Client: My target is a Tudor-knot domain-containing protein from Strongyloidea, or possibly one domain of it: MGAKKDMKKYEVNEKVLCKHGQYYYEAKIIEIAEEDGETVYIVHYQGWHKRYDERITASETAEMFLPFTEENVARCKVGLVTFVIM

The starting design is an 86-residue minibinder: GPGPIEITIKARDLPFDEFKKINKKLANNIDKVEIVGYEEIGLNILISMAEAHLDELEESEDKDEIYIKKTKKFIEKLKKAKKKLQ

A model of the two together, with the target as the first chain:
Amino acid sequence: MGAKKDMKKYEVNEKVLCKHGQYYYEAKIIEIAEEDGETVYIVHYQGWHKRYDERITASETAEMFLPFTEENVARCKVGLVTFVIM
Amino acid sequence: GPGPIEITIKARDLPFDEFKKINKKLANNIDKVEIVGYEEIGLNILISMAEAHLDELEESEDKDEIYIKKTKKFIEKLKKAKKKLQ
């Protein structure tokens, strides 16, 4: 039973910390789909516009997701503010 | 232009000189700037830094009134985002 067989499965409405650019942000899984035989998670970043919702494949979750724990939230809370210049 | 530019700022531990470079870019483009994601502590820090920078600008003998006005608009945009907290 290898490490890839122990990949966590995530559920709709589950909170995670999800990587956007170089930082992790509070996010929620809002949809689970299947594409080309692989599970795909649709995540919504807390407080962001829905147009920034992202598709994260199951194989990407090891890099893209951190567990939503008090410790991880505290470590990732570094005062992030994201701007877009149109 | 070639499309939106996304800038994410880690406000905790941001040097003031780096903030001033960021303020020049964002304030001078203020009519095109949207805040698309934030942590409250990040907004608070940036508001404090922007207000400190504004004080410097208003004490200058050769005041840049256009940059001062744009910096004030940036501060107001940050404060409006803060008021939208749920």

Where do they meet?

Consultant: The binder's two strands pair with the target's C-terminal stretch, V78 to M86, while hydrophobic binder side chains gather around target V81, F83 and I85. All the structures and binding outcomes here are computer predictions, not measurements.

Client: With that as the working design, what about E to D at position 6 and V to N at position 36?

Consultant: The pair is predicted to be tolerated. These strand positions lose contact with target H20 and Y52 respectively, and binder E34 loses its salt bridge to target R51. Binder N36 keeps the backbone pairing with target T82, which may matter more.

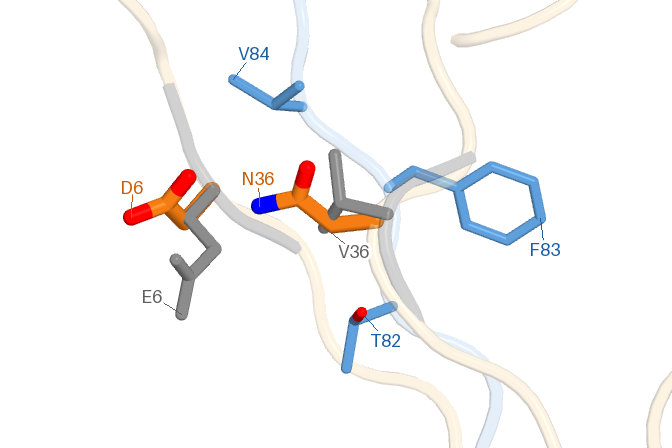
E to D at position 6 and V to N at position 36 near target T82, F83 and V84, with old side chains gray, new ones orange and the target blue. In every panel, a dashed line is a polar contact in that particular model; the description keeps to bonds found in a majority of the models.

Client: E to Q at position 39 and L to M at position 46?

Consultant: Expected binding is about the same. On the second strand, Q39 keeps glutamate's hydrogen bonds to the target's V78–L80 backbone and adds C76. Binder M46 holds target F83 but leaves V81.

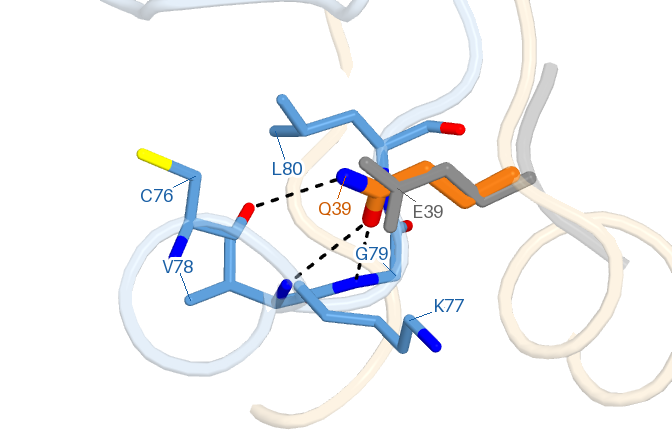
E to Q at position 39 beside target C76–L80.

Client: I to V at position 5 and Y to W at position 38?

Consultant: Both mutations together are predicted to be neutral. Position 5 bonds to target I85 through its backbone, which valine also supplies, and tryptophan replaces tyrosine as an aromatic surface against target V81.

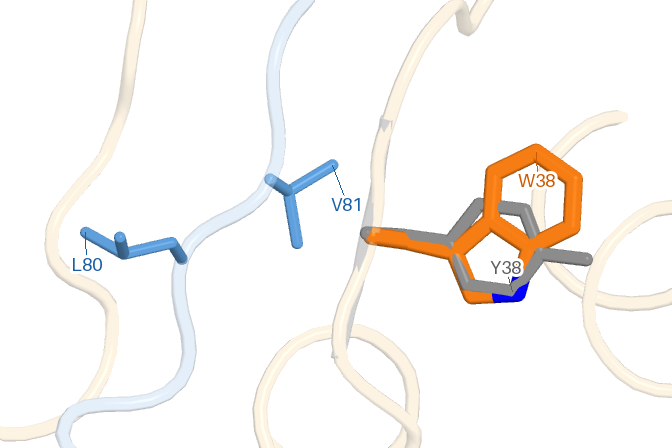
Y to W at position 38 beside target L80 and V81.

Client: How about L to P at position 26 and L to F at position 46?

Consultant: That is predicted to be severely damaging, with no reliable bound structure. Both helical leucines touch target F83. Proline may break the first helix, and phenylalanine may crowd the packing, but their effects cannot be separated.

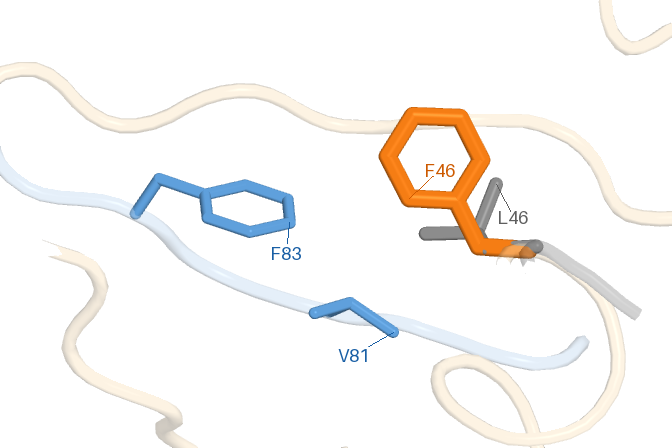
L to F at position 46, overlaid on the earlier pose near target V81 and F83.

Client: A to V at position 11 and K to S at position 32?

Consultant: This candidate is expected to be neither stronger nor weaker. Valine in the binder's loop reaches target V81 and serine rests against target M86, without evident benefit. Both retain their backbone hydrogen bonds.

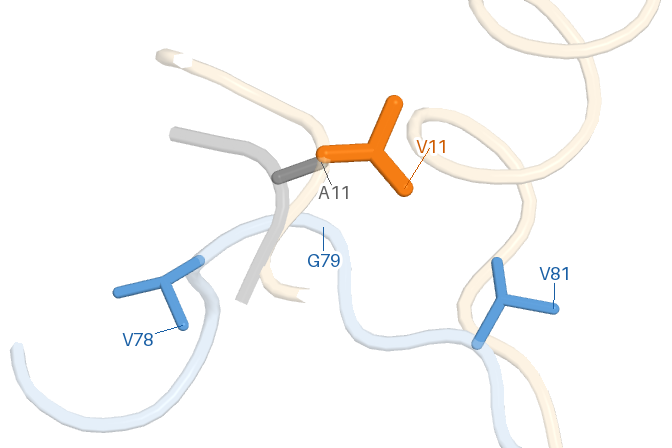
A to V at position 11 near target V78, G79 and V81.

Client: I to M at position 9 and A to L at position 11?

Consultant: They are predicted to be tolerated. Methionine preserves the first strand's hydrophobic contact with target F83, while leucine shifts its packing from target G79 to V81.

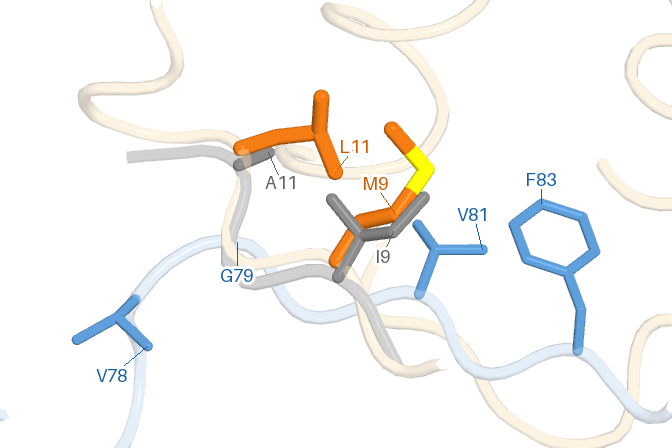
I to M at position 9 and A to L at position 11 near target G79, V81 and F83.

Client: I to E at position 7 and K to M at position 32?

Consultant: Little change is predicted. Binder positions 7 and 29 lose their hold on target I85, but the backbone bonds to target F83 and M86 persist, so that packing seems dispensable.

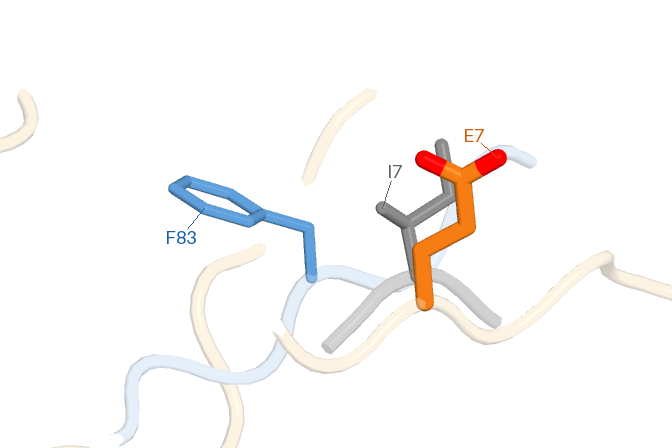
I to E at position 7 beside target F83.

Client: What of I to E at position 9 and L to K at position 26?

Consultant: A much weaker binder is expected, and no trustworthy complex emerges. Both original side chains lie against target F83, with the leucine also on I85. Burying charges in that greasy patch is probably costly, though either mutation could be responsible.

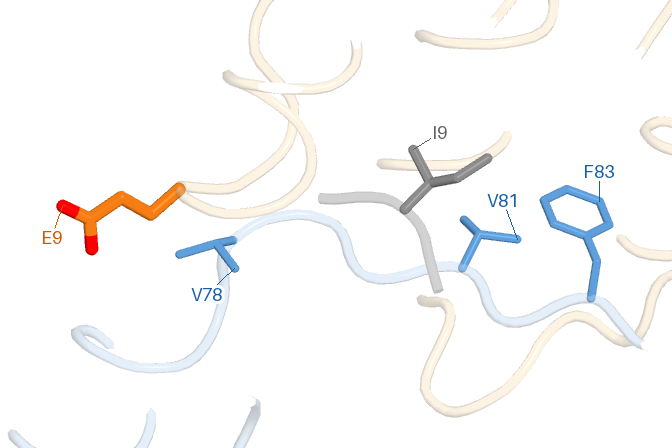
I to E at position 9, overlaid on the earlier pose near target V81 and F83.

Client: E to Y at position 34 and G to H at position 42?

Consultant: The combination is predicted to be damaging, leaving the binder's placement uncertain. Tyrosine cannot keep the salt bridge to target R51, but the first candidate loses that harmlessly. Binder G42 only grazes target G79 and V81, and there may be no room for histidine.

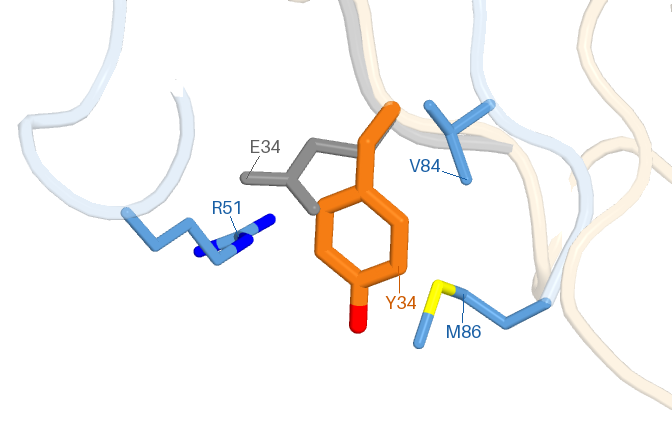
E to Y at position 34, overlaid on the earlier pose near target R51, V84 and M86.

Client: E to W at position 6 and N to M at position 29?

Consultant: These are predicted to be tolerated. Tryptophan gives up the hydrogen bond to target H20 but still covers T82 and V84, and methionine stays against target I85. Contacts elsewhere are both gained and lost.

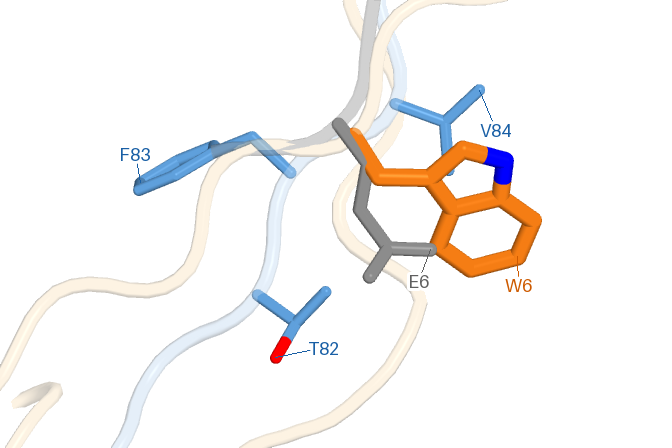
E to W at position 6 near target T82–V84.

Client: Suppose Y to W at position 38 joins E to Q at position 39?

Consultant: Predicted binding stays level. As before, tryptophan lies on target V81, and glutamine's added bond to target C76 brings no apparent advantage.

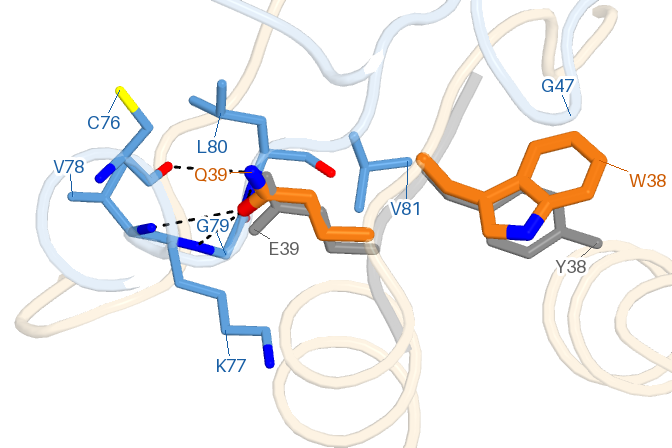
Y to W at position 38 and E to Q at position 39 near target G47 and C76–V81.

Client: And V to F at position 33 with E to Q at position 39?

Consultant: The candidate is expected to match the working design. The larger ring extends from target F83 to I85, while binder K25 loses I85, perhaps an even trade. Glutamine behaves as before.

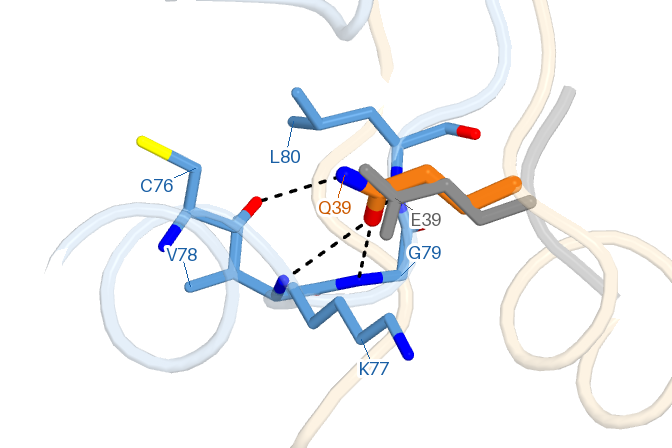
E to Q at position 39 alongside target C76–L80.

Client: T to W at position 8 and K to Y at position 32?

Consultant: It is expected to be a weaker binder, with no dependable geometry. Binder T8 hydrogen-bonds to target T82 and touches Y23, an arrangement bulky tryptophan may disrupt. Position 32 pairs with target M86 by backbone and accepts serine or methionine, though tyrosine could still contribute.

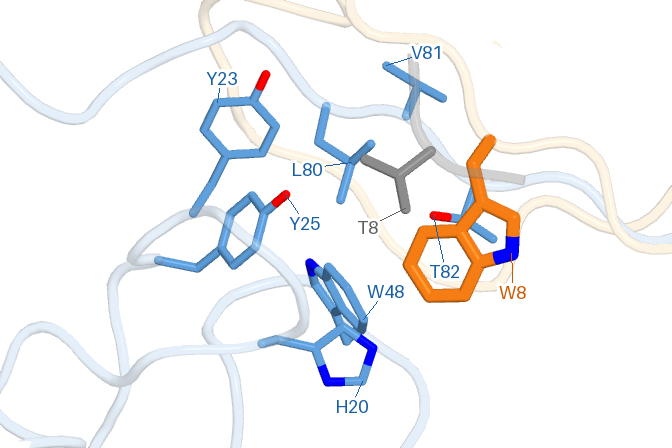
T to W at position 8 among target H20, Y23, Y25, W48 and T82.

Client: I to L at position 5 and A to H at position 11?

Consultant: Together they are predicted to be damaging, and the bound arrangement is unresolved. Histidine may fit poorly against target G79, where alanine sits. Since valine and leucine are accepted there, ring shape or polarity is a likelier cause than size alone. The position 5 mutation remains a suspect too.

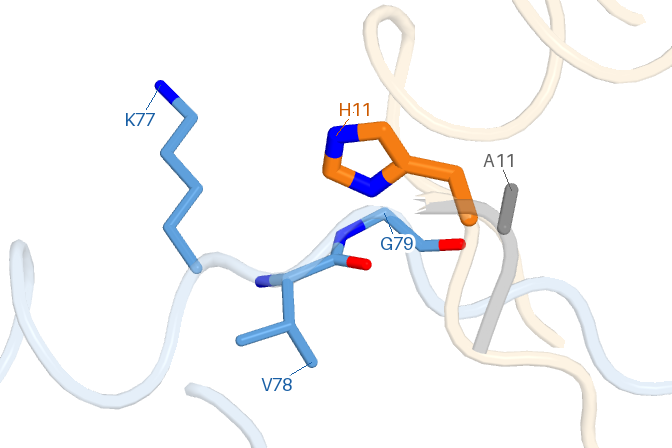
A to H at position 11, overlaid on the earlier pose near target K77–G79.

Client: A to F at position 11 and E to I at position 39?

Consultant: Weaker binding is expected, without a credible complex to inspect. Isoleucine's side chain cannot make glutamate's hydrogen bonds to the target's V78–L80 backbone, and a ring at position 11 may crowd the same stretch.

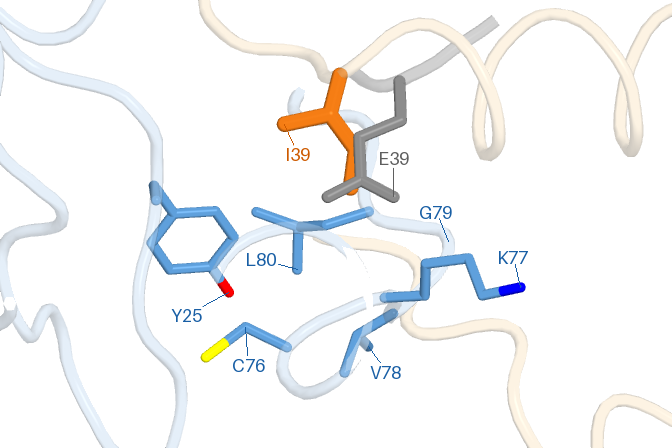
E to I at position 39 near target Y25 and C76–L80.

Client: K to M at position 10 and E to I at position 34?

Consultant: Removing these charges is predicted to be tolerated. Methionine leaves target Y23 but keeps V78 and L80. Isoleucine swaps the salt bridge with target R51 for contact with M86, its backbone still paired with target V84.

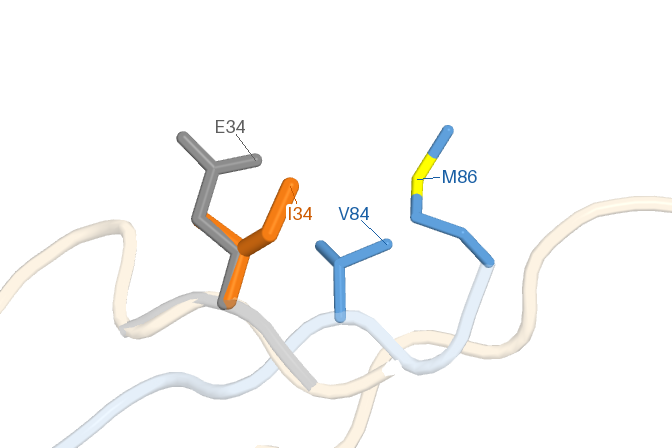
E to I at position 34 beside target V84 and M86.

Client: P to A at position 4 and G to S at position 37?

Consultant: This is predicted to be advantageous, and it becomes the working design. Alanine largely releases target M86, and serine keeps glycine's backbone pairing with target T82. Elsewhere, binder A11, R12 and E40 gain hydrogen bonds to target V78, V73 and Y23 respectively, while binder E6, T8 and E34 lose contacts. The mutated residues' own contacts don't explain the gain. Serine may steady the strand better than flexible glycine, but neither mutation is tested alone.

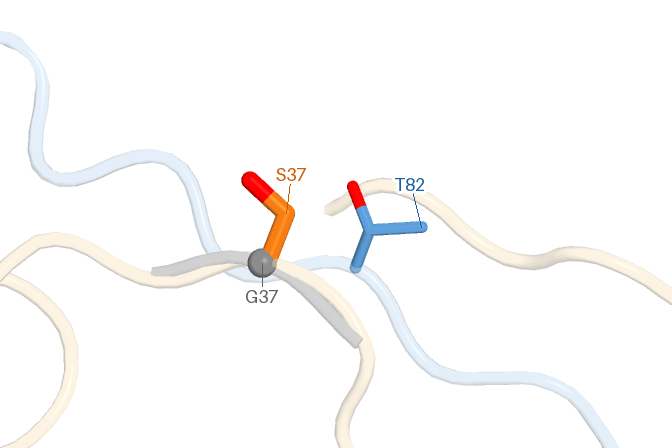
G to S at position 37 beside target T82.

Client: From there, I to L at position 35 and E to S at position 51?

Consultant: Those mutations are predicted to be damaging, so the working design stands. Leucine still meets target F83. On the binder's second helix, however, E51 forms a salt bridge with target R51 and a hydrogen bond with Y52, and short, neutral serine loses both. That plausibly contributes, as may binder E40 losing its bond to target Y23 and binder A52 leaving target H49.

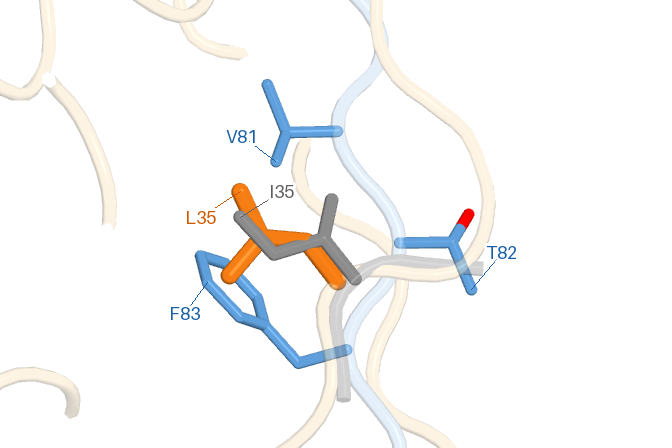
I to L at position 35 near target V81–F83.

Client: I to F at position 5 and I to Y at position 41?

Consultant: The candidate is expected to be a much stronger binder, and both mutations enter the working design. Binder I41, on the second helix, touches target Y23 and Y25. Tyrosine keeps those, reaches target Y24, K77 and G79, and hydrogen-bonds to the Y24 backbone. Binder E51 also settles against target H49 and Y52. Position 5 simply retains its backbone bond, so the likelier cause is the polar-tipped ring bridging the target's aromatic strand and nearby loop, although it isn't isolated.

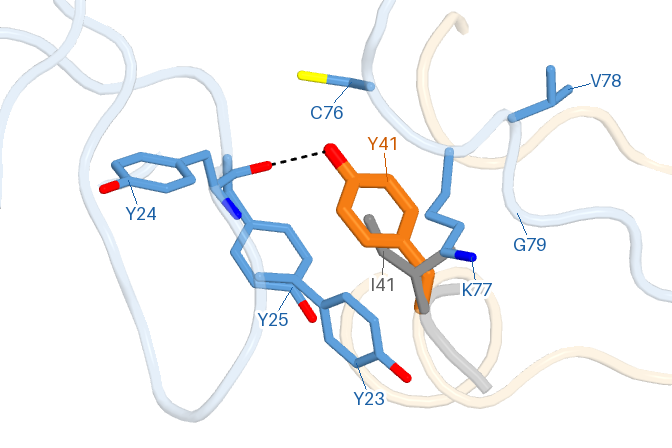
I to Y at position 41 among target Y23–Y25 and C76–G79.

Client: Which design is best overall?

Consultant: That one, predicted to bind far better than the start. It carries P to A at position 4, I to F at position 5, G to S at position 37 and I to Y at position 41: GPGAFEITIKARDLPFDEFKKINKKLANNIDKVEIVSYEEYGLNILISMAEAHLDELEESEDKDEIYIKKTKKFIEKLKKAKKKLQ

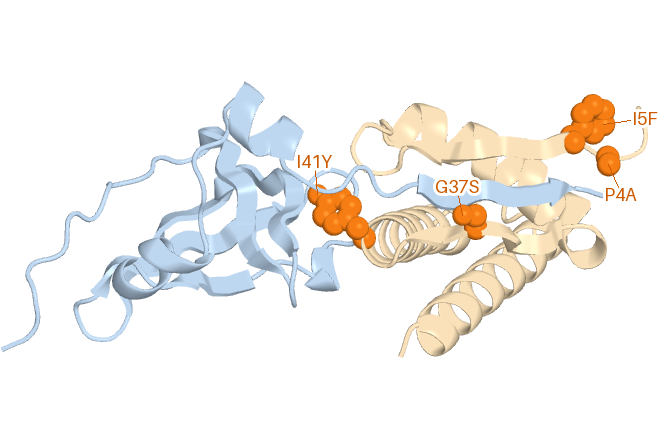
The whole final complex, target pale blue and binder pale orange, with side chains that differ from the start as orange spheres.

Client: So what does this target want from a binder?

Consultant: The predictions favor two strands pairing with its C-terminal stretch, where binder positions 6, 7, 10, 34 and 36 can accept quite different side chains. Around target V81, F83 and I85, they favor hydrophobic residues at binder positions 9, 26, 33, 35 and 46. Facing the target's loop, they favor an aliphatic residue at 11 and glutamate or glutamine at 39.

The best predicted design adds serine at 37 and tyrosine at 41, alongside alanine at 4 and phenylalanine at 5, and keeps glutamate at 51 opposite target R51 and Y52.

The warnings all come from paired mutations, so they are tentative. Above all, avoid charges at binder positions 9 and 26, and proline at 26 with phenylalanine at 46. Be wary also of rings at 8, 11 and 42, and of removing the side-chain hydrogen bonds at 39 and 51.